An antibody Fv against an Asgard GRAM domain

A phenylalanine sits on a strand of this GRAM domain-containing protein from the Asgard group, a large hydrophobic side chain just ahead of a run of acidic residues. The site around it combines strands, loops and helices.

The target sequence: MFKKKSKIILEKFPEEDIIKKQVGANCFGQESKGLRQIRGNGVLILTDEELFFEYWVPEREIHIPIKSINAIEKTKWHLKKTKGRPLLKVNYFNDEGEEDSIAWWVNDVQEWVNVLERKILSS

The starting Fv: VH: QVQLQQSGAELVKPGASVKLSCTPSGFIYRANETQWVKQRPEQGLEWIGRIVFVYIVPKYDPKFQGKATITADTSSNTAYLQLSSLTSEDTAVYYCASRPAIISRFTSQLYWGQGTTVTVSS VL: DIEMTQSPSSLGVSVGEKVTMSCKSSQNSPGNFPGENKIAWYQQKPGQSPKLLIYWPSSRESGVPDRFTGTGSGTDFTLTISSVKAEDLAVYYCQQTRGSVYTFGAGTKLELK

In silico complex, binder last:
């Protein structure tokens, strides 16, 4: 369904730079953009430098530098939405220096938390 | 055992400038944000501003615009507060406060420096 | 530009007494989770740096005794000490951290009668 789109997104990064990926991650939105957002699917990619997400539709990229992340949490709700399962939530500073948050449904939330925590500690 | 080490006390004349520093020690590996707080003798806390290290973006209370300049050295996680055109109103203790990267909401702590006394005297 | 109003400015207490103090913000300060507000409470004893007690608005910082409770939502917040100890005699400040300017209240001084 979105296999070609996901391949294009993944090819933005050399394979050796990709620490972890999730095709079909479901983004619940960024707090800074308000409560009326609709969940959207895309590709979540972790590198040494950033946590990256790109929606399949519309084609929108979200770049979160590892060094901007100030908390990683598991939550059931984000922006008053839920899938009834734990979400990966990231709290970070945006490029205006203000706090923001974003959450995704991913296949293995605890594994994402563990890998991200390791990157934050090592950066 | 984590501490923020602030630079030593300053005795300065009116009209001068000073630059205070705030550096983490112990087991802090990375600070994401450092705040600066002023406290005049026997008075309350006044927030001066803060800096986010990844973007080196300072924000200030409008009251301190033109008085305070906040900078950072990301390689050492050191934040600086420069105060210009000093007057007796600038006589205070200046604190820094910083939070290391938060891995879990339950393990995060805000650390405070010991404070730096600035005395403006003619 | 968010204003923080604390009341009372000072409060005389006896050891063992339950006390409450108020913090009111001029604007809502929503946090990162539903039901959160970016309001924190600090304790400052004479000659010491401030110490974070409560954050956003009811989470207790590590090592803070259970007698300290933060409550509230929207623009109205309360710090409660269920049974005051002599070591609790201090000035208590609230702070909001929403947006680009973090604002302290003027403080509530807790002192012996």

Numbering is sequential along each chain, without an antibody scheme, and residues named without a chain are the target's. All structures and binding effects here came from computation rather than experiment. Each step was compared with the parent sequence, the best design up to that point. The starting Fv could not be placed reliably on the target.

Step 1, I to A at heavy-chain position 103 in CDR-H3, probably came out behind in the prediction. Neither version had a dependable binding mode, so no contact explains the result, and the parent sequence stayed.

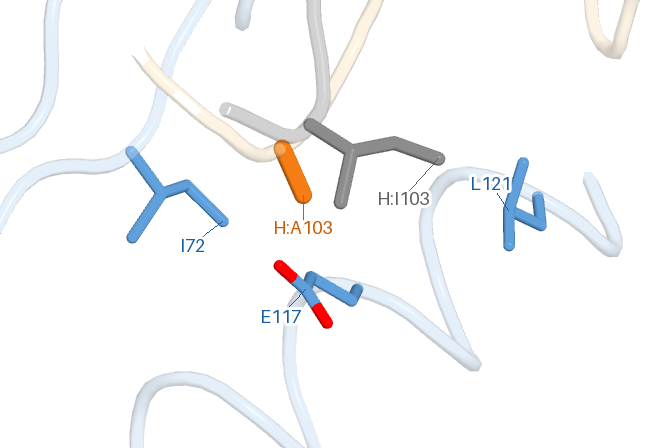
Heavy-chain I103A near target I72, E117 and L121, with the old side chain gray, the new one orange and target residues blue. Here and below, any dashes link polar atoms that lie close in one sampled model; some don't hold up in repeat predictions, and the text doesn't count them.

Step 2 combined Y to L at heavy-chain position 55, I to H at 103 and S to N at 104, for a predicted loss. The Fv still had no clear placement, and the cost could not be assigned among these CDR-H2 and CDR-H3 substitutions. All were dropped.

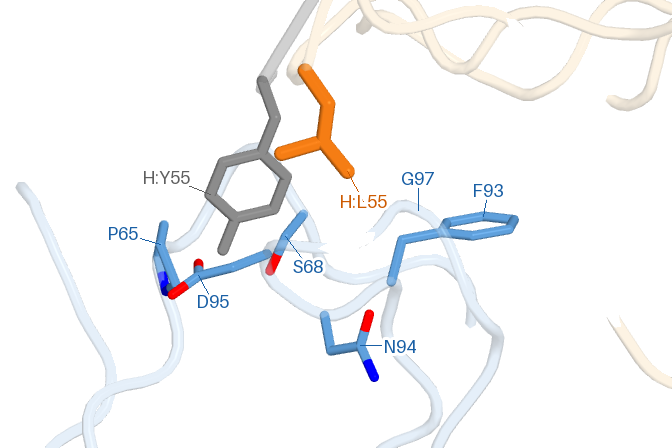
Heavy-chain Y55L with target P65, F93, N94 and D95.

In step 3, N to P at heavy-chain position 32 gave a large predicted gain and became the parent sequence. The Fv now settled into a defined position, with the CDR-H1 proline against S68, N70 and F93. Proline restricts the backbone and offers a compact nonpolar ring, so it plausibly both shaped the loop and suited the aromatic surface of F93.

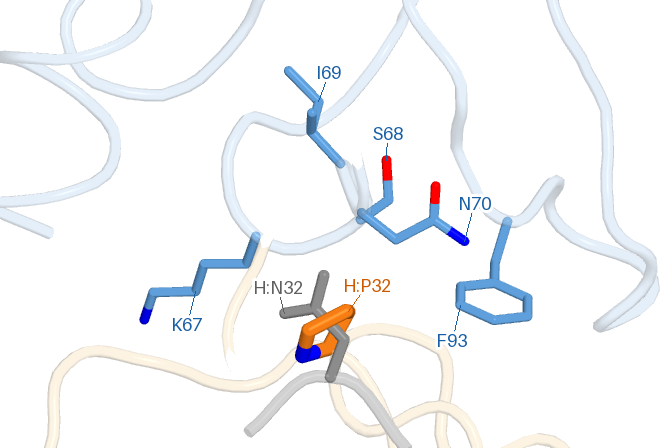
Heavy-chain N32P with target S68, N70 and F93.

Step 4, I to R at heavy-chain position 103, was expected to hurt badly and was discarded. The isoleucine had rested on E117 and L121, whereas the arginine found no lasting partner, despite the nearby glutamate. Heavy-chain I102 gained contact with L121 but lost its backbone hydrogen bond to N70, suggesting that the long, charged side chain unseated the loop.

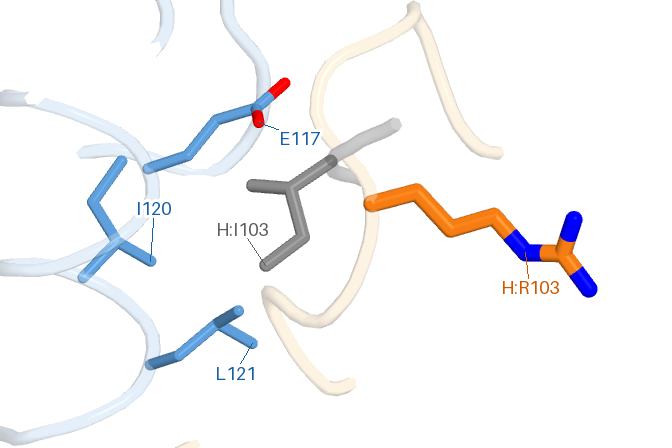
Heavy-chain I103R with target E117, I120 and L121.

Step 5 made A to R at heavy-chain position 101, I to F at heavy-chain 102 and Y to L at light-chain 102; predicted affinity was much lower. Where the alanine had touched only N70, the arginine added hydrogen bonds to S123 and the backbones of I66 and I69. But the phenylalanine only grazed the strand where the isoleucine had made backbone hydrogen bonds with N70 and I72, and the leucine gave up the tyrosine's hydrogen bond to E99. Those losses may have outweighed the new contacts, and the set was dropped.

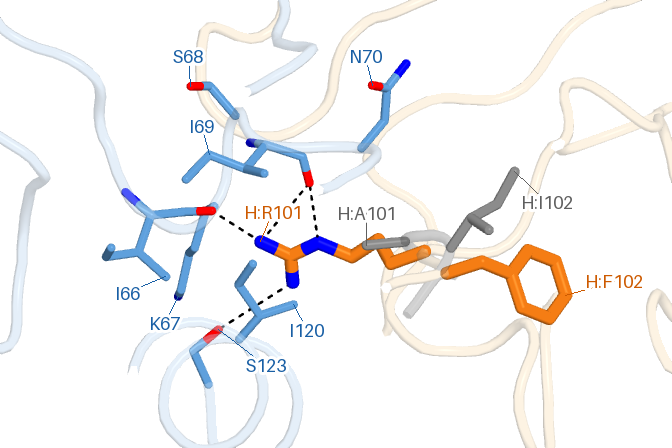
Heavy-chain A101R and I102F with target I66, I69, N70 and S123.

With T for P at heavy-chain position 32, step 6 came out far behind in the prediction. Threonine kept F93 but let go of S68 and N70, and heavy-chain A101 also lost N70. Touching the phenylalanine was apparently not enough, and proline stayed.

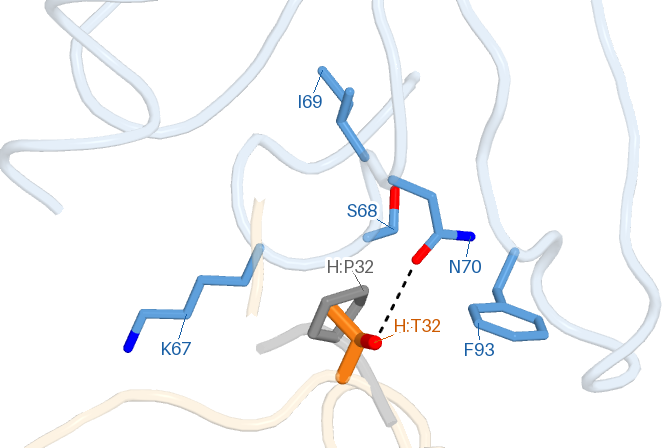
Heavy-chain P32T with target S68, N70 and F93.

Step 7, P to Y at heavy-chain position 32, was predicted to bind much more weakly and was rejected. The proline's contacts gave way to an uncertain placement of the whole Fv. Tyrosine may be too bulky here, and it cannot restrain the backbone as proline does.

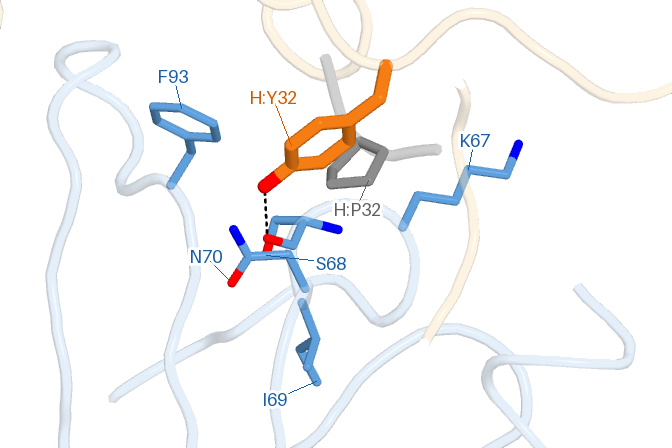
Heavy-chain P32Y with target S68, N70 and F93.

Step 8, R to F at heavy-chain position 50 in CDR-H2, brought a predicted loss. Both side chains lay against F93, but only arginine could hydrogen-bond to the backbone of G97. The bond from light-chain Y102 to E99 disappeared too. Arginine was retained, and probably suits this spot because it can cover the ring while reaching the polar surface beyond.

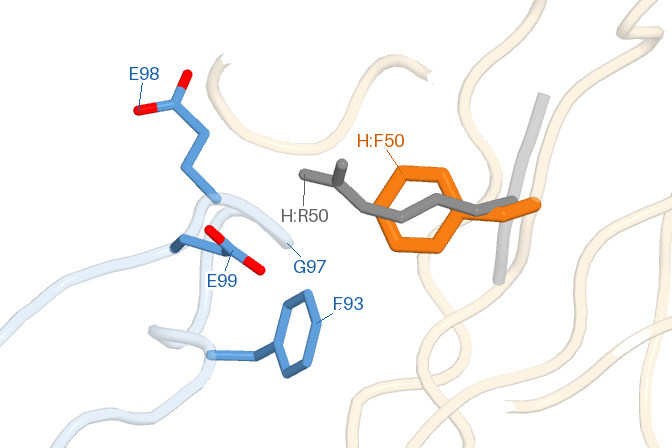
Heavy-chain R50F with target F93, G97 and E99.

Step 9 joined P to G at heavy-chain position 32, I to F at heavy-chain 102 and R to K at light-chain 98, with a large predicted loss. The light-chain arginine had held no regular contact, but the other two residues had both engaged N70, and without them no binding mode could be trusted. Glycine's flexibility is a plausible, unisolated cause. None was kept.

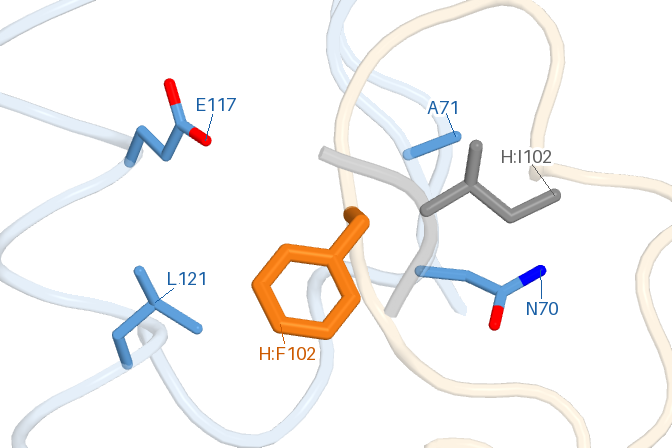
Heavy-chain I102F with target N70, A71, E117 and L121.

Step 10, I to T at heavy-chain position 103, left predicted affinity essentially unchanged, so isoleucine stayed. Threonine retained E117 and lost L121, suggesting that the L121 contact mattered little and that a compact, branched side chain sufficed.

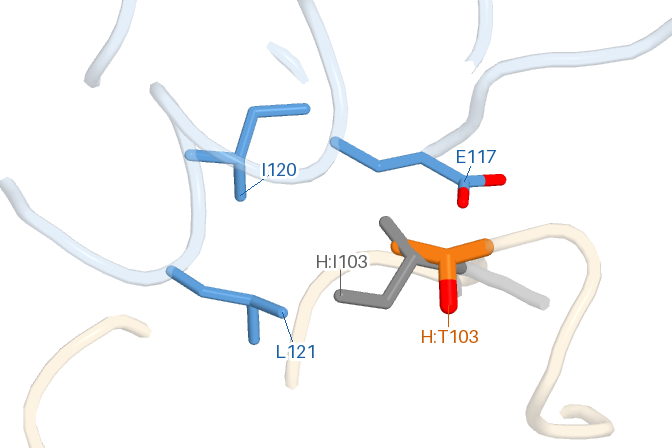
Heavy-chain I103T with target E117, I120 and L121.

Step 11, S to L at heavy-chain position 104, was expected to help and was carried forward. Serine had hydrogen-bonded to E117. Leucine instead lay against E73, K74 and V113 and made a backbone hydrogen bond with I72, while heavy-chain I103 exchanged L121 for I72. Covering nonpolar surface and extending the backbone pairing were probably worth more than the serine's polar contacts.

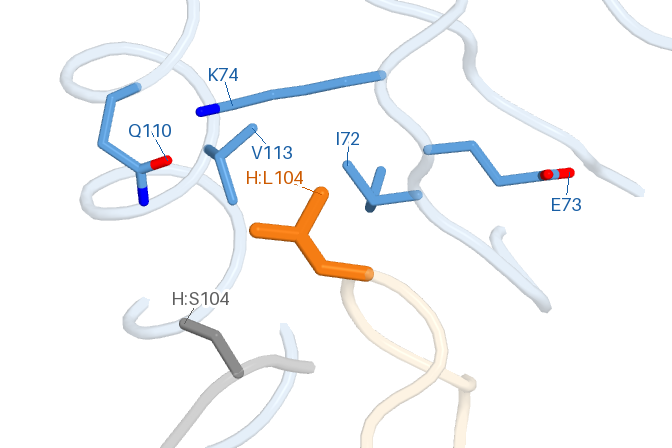
Heavy-chain S104L with target I72, E73, K74 and V113, the old binder laid onto the new pose.

Step 12 took I to V at heavy-chain position 103, N to I at light-chain 32 and F to Y at light-chain 33, and came out behind in the prediction. Valine preserved the contacts with I72 and E117. In CDR-L1, where both old residues had been largely unengaged, the isoleucine met E73 and the tyrosine hydrogen-bonded to it. These contacts do not explain the loss, and the parent sequence stood.

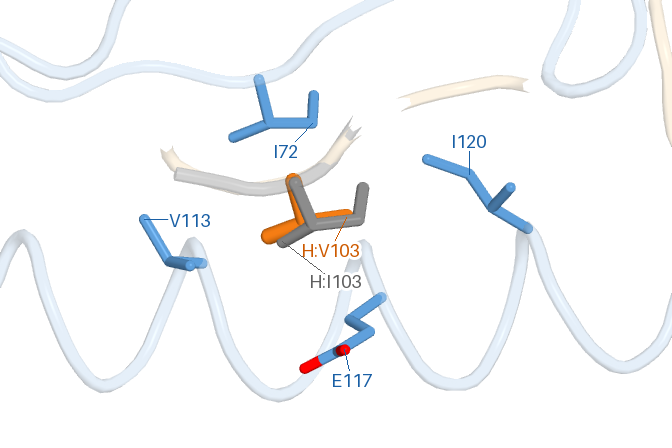
Heavy-chain I103V with target I72, V113 and E117.

For step 13, P to Q at heavy-chain position 32, R to P at light-chain 98 and Y to W at light-chain 102, predicted affinity was far lower. The old residues had supplied, respectively, the contacts around F93, a salt bridge with E31 and a hydrogen bond to E99. The variant had no reliable placement and was discarded. This matched the other replacements of the proline, though the CDR-L3 substitutions may have contributed.

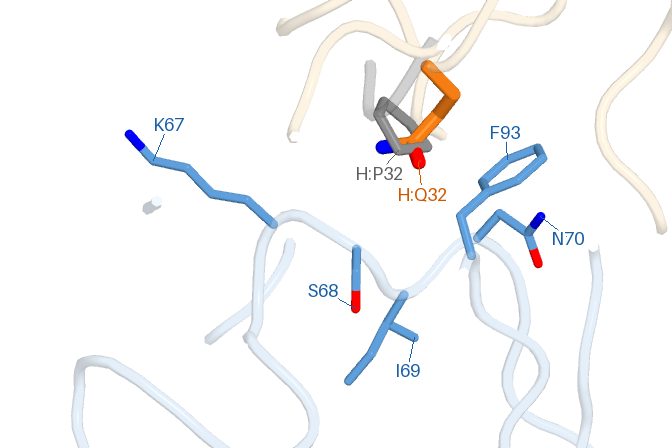
Heavy-chain P32Q with target S68, N70 and F93.

Step 14 combined I to T at heavy-chain position 28, A to V at heavy-chain 101 and F to Y at light-chain 33; it was predicted to bind more tightly and was kept. The threonine made a backbone hydrogen bond with S122, where isoleucine had been unengaged, and heavy-chain F27 and Y29 gained bonds to S122 and E117. Valine reached beyond the alanine's N70 to the hydrophobic I69 and I120. The tyrosine, replacing a phenylalanine that only brushed E31, lay against T75 and hydrogen-bonded to E73 and the K74 backbone. No substitution can take sole credit, particularly as that tyrosine also appeared in step 12.

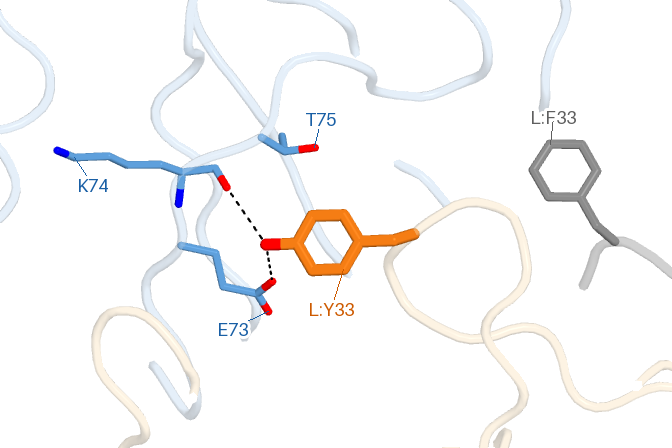
Light-chain F33Y with target E73, K74 and T75, the old binder laid onto the new pose.

That design was the best overall, far ahead of the start in the prediction and with a well-defined modelled interface. It carried heavy-chain I28T, N32P, A101V and S104L, and light-chain F33Y.

Its sequence: VH: QVQLQQSGAELVKPGASVKLSCTPSGFTYRAPETQWVKQRPEQGLEWIGRIVFVYIVPKYDPKFQGKATITADTSSNTAYLQLSSLTSEDTAVYYCASRPVIILRFTSQLYWGQGTTVTVSS VL: DIEMTQSPSSLGVSVGEKVTMSCKSSQNSPGNYPGENKIAWYQQKPGQSPKLLIYWPSSRESGVPDRFTGTGSGTDFTLTISSVKAEDLAVYYCQQTRGSVYTFGAGTKLELK

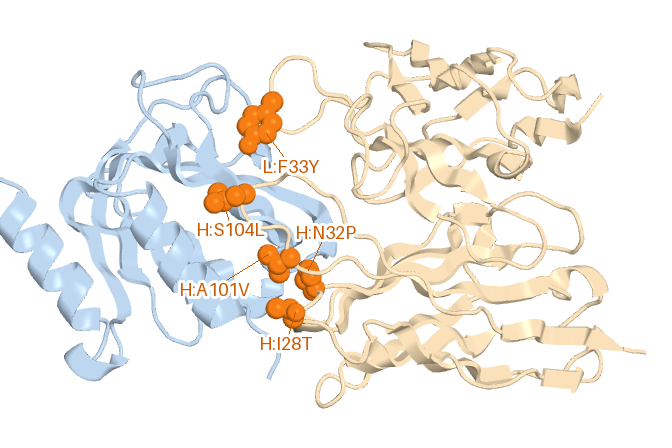
The final complex, with the target pale blue, the binder pale orange and side chains differing from the start as orange spheres.

For this target, the predictions favor proline at heavy-chain 32 against N70 and F93, and arginine at heavy-chain 50 spanning F93 and the G97 backbone. They favor CDR-H3 backbone pairing with N70 and I72, with isoleucine at heavy-chain 102, a compact branched residue at 103 and leucine at 104. Valine at heavy-chain 101 and threonine at 28 have support only as part of a combination. The acidic residues were met by polar or basic partners: heavy-chain R105 and light-chain Y33 at E73, heavy-chain K59 at E98, and light-chain K38 and Y102 at E99. The predictions argue against replacing the proline, putting arginine at heavy-chain 103 or phenylalanine at heavy-chain 50, and adding contacts at the expense of the backbone pairing.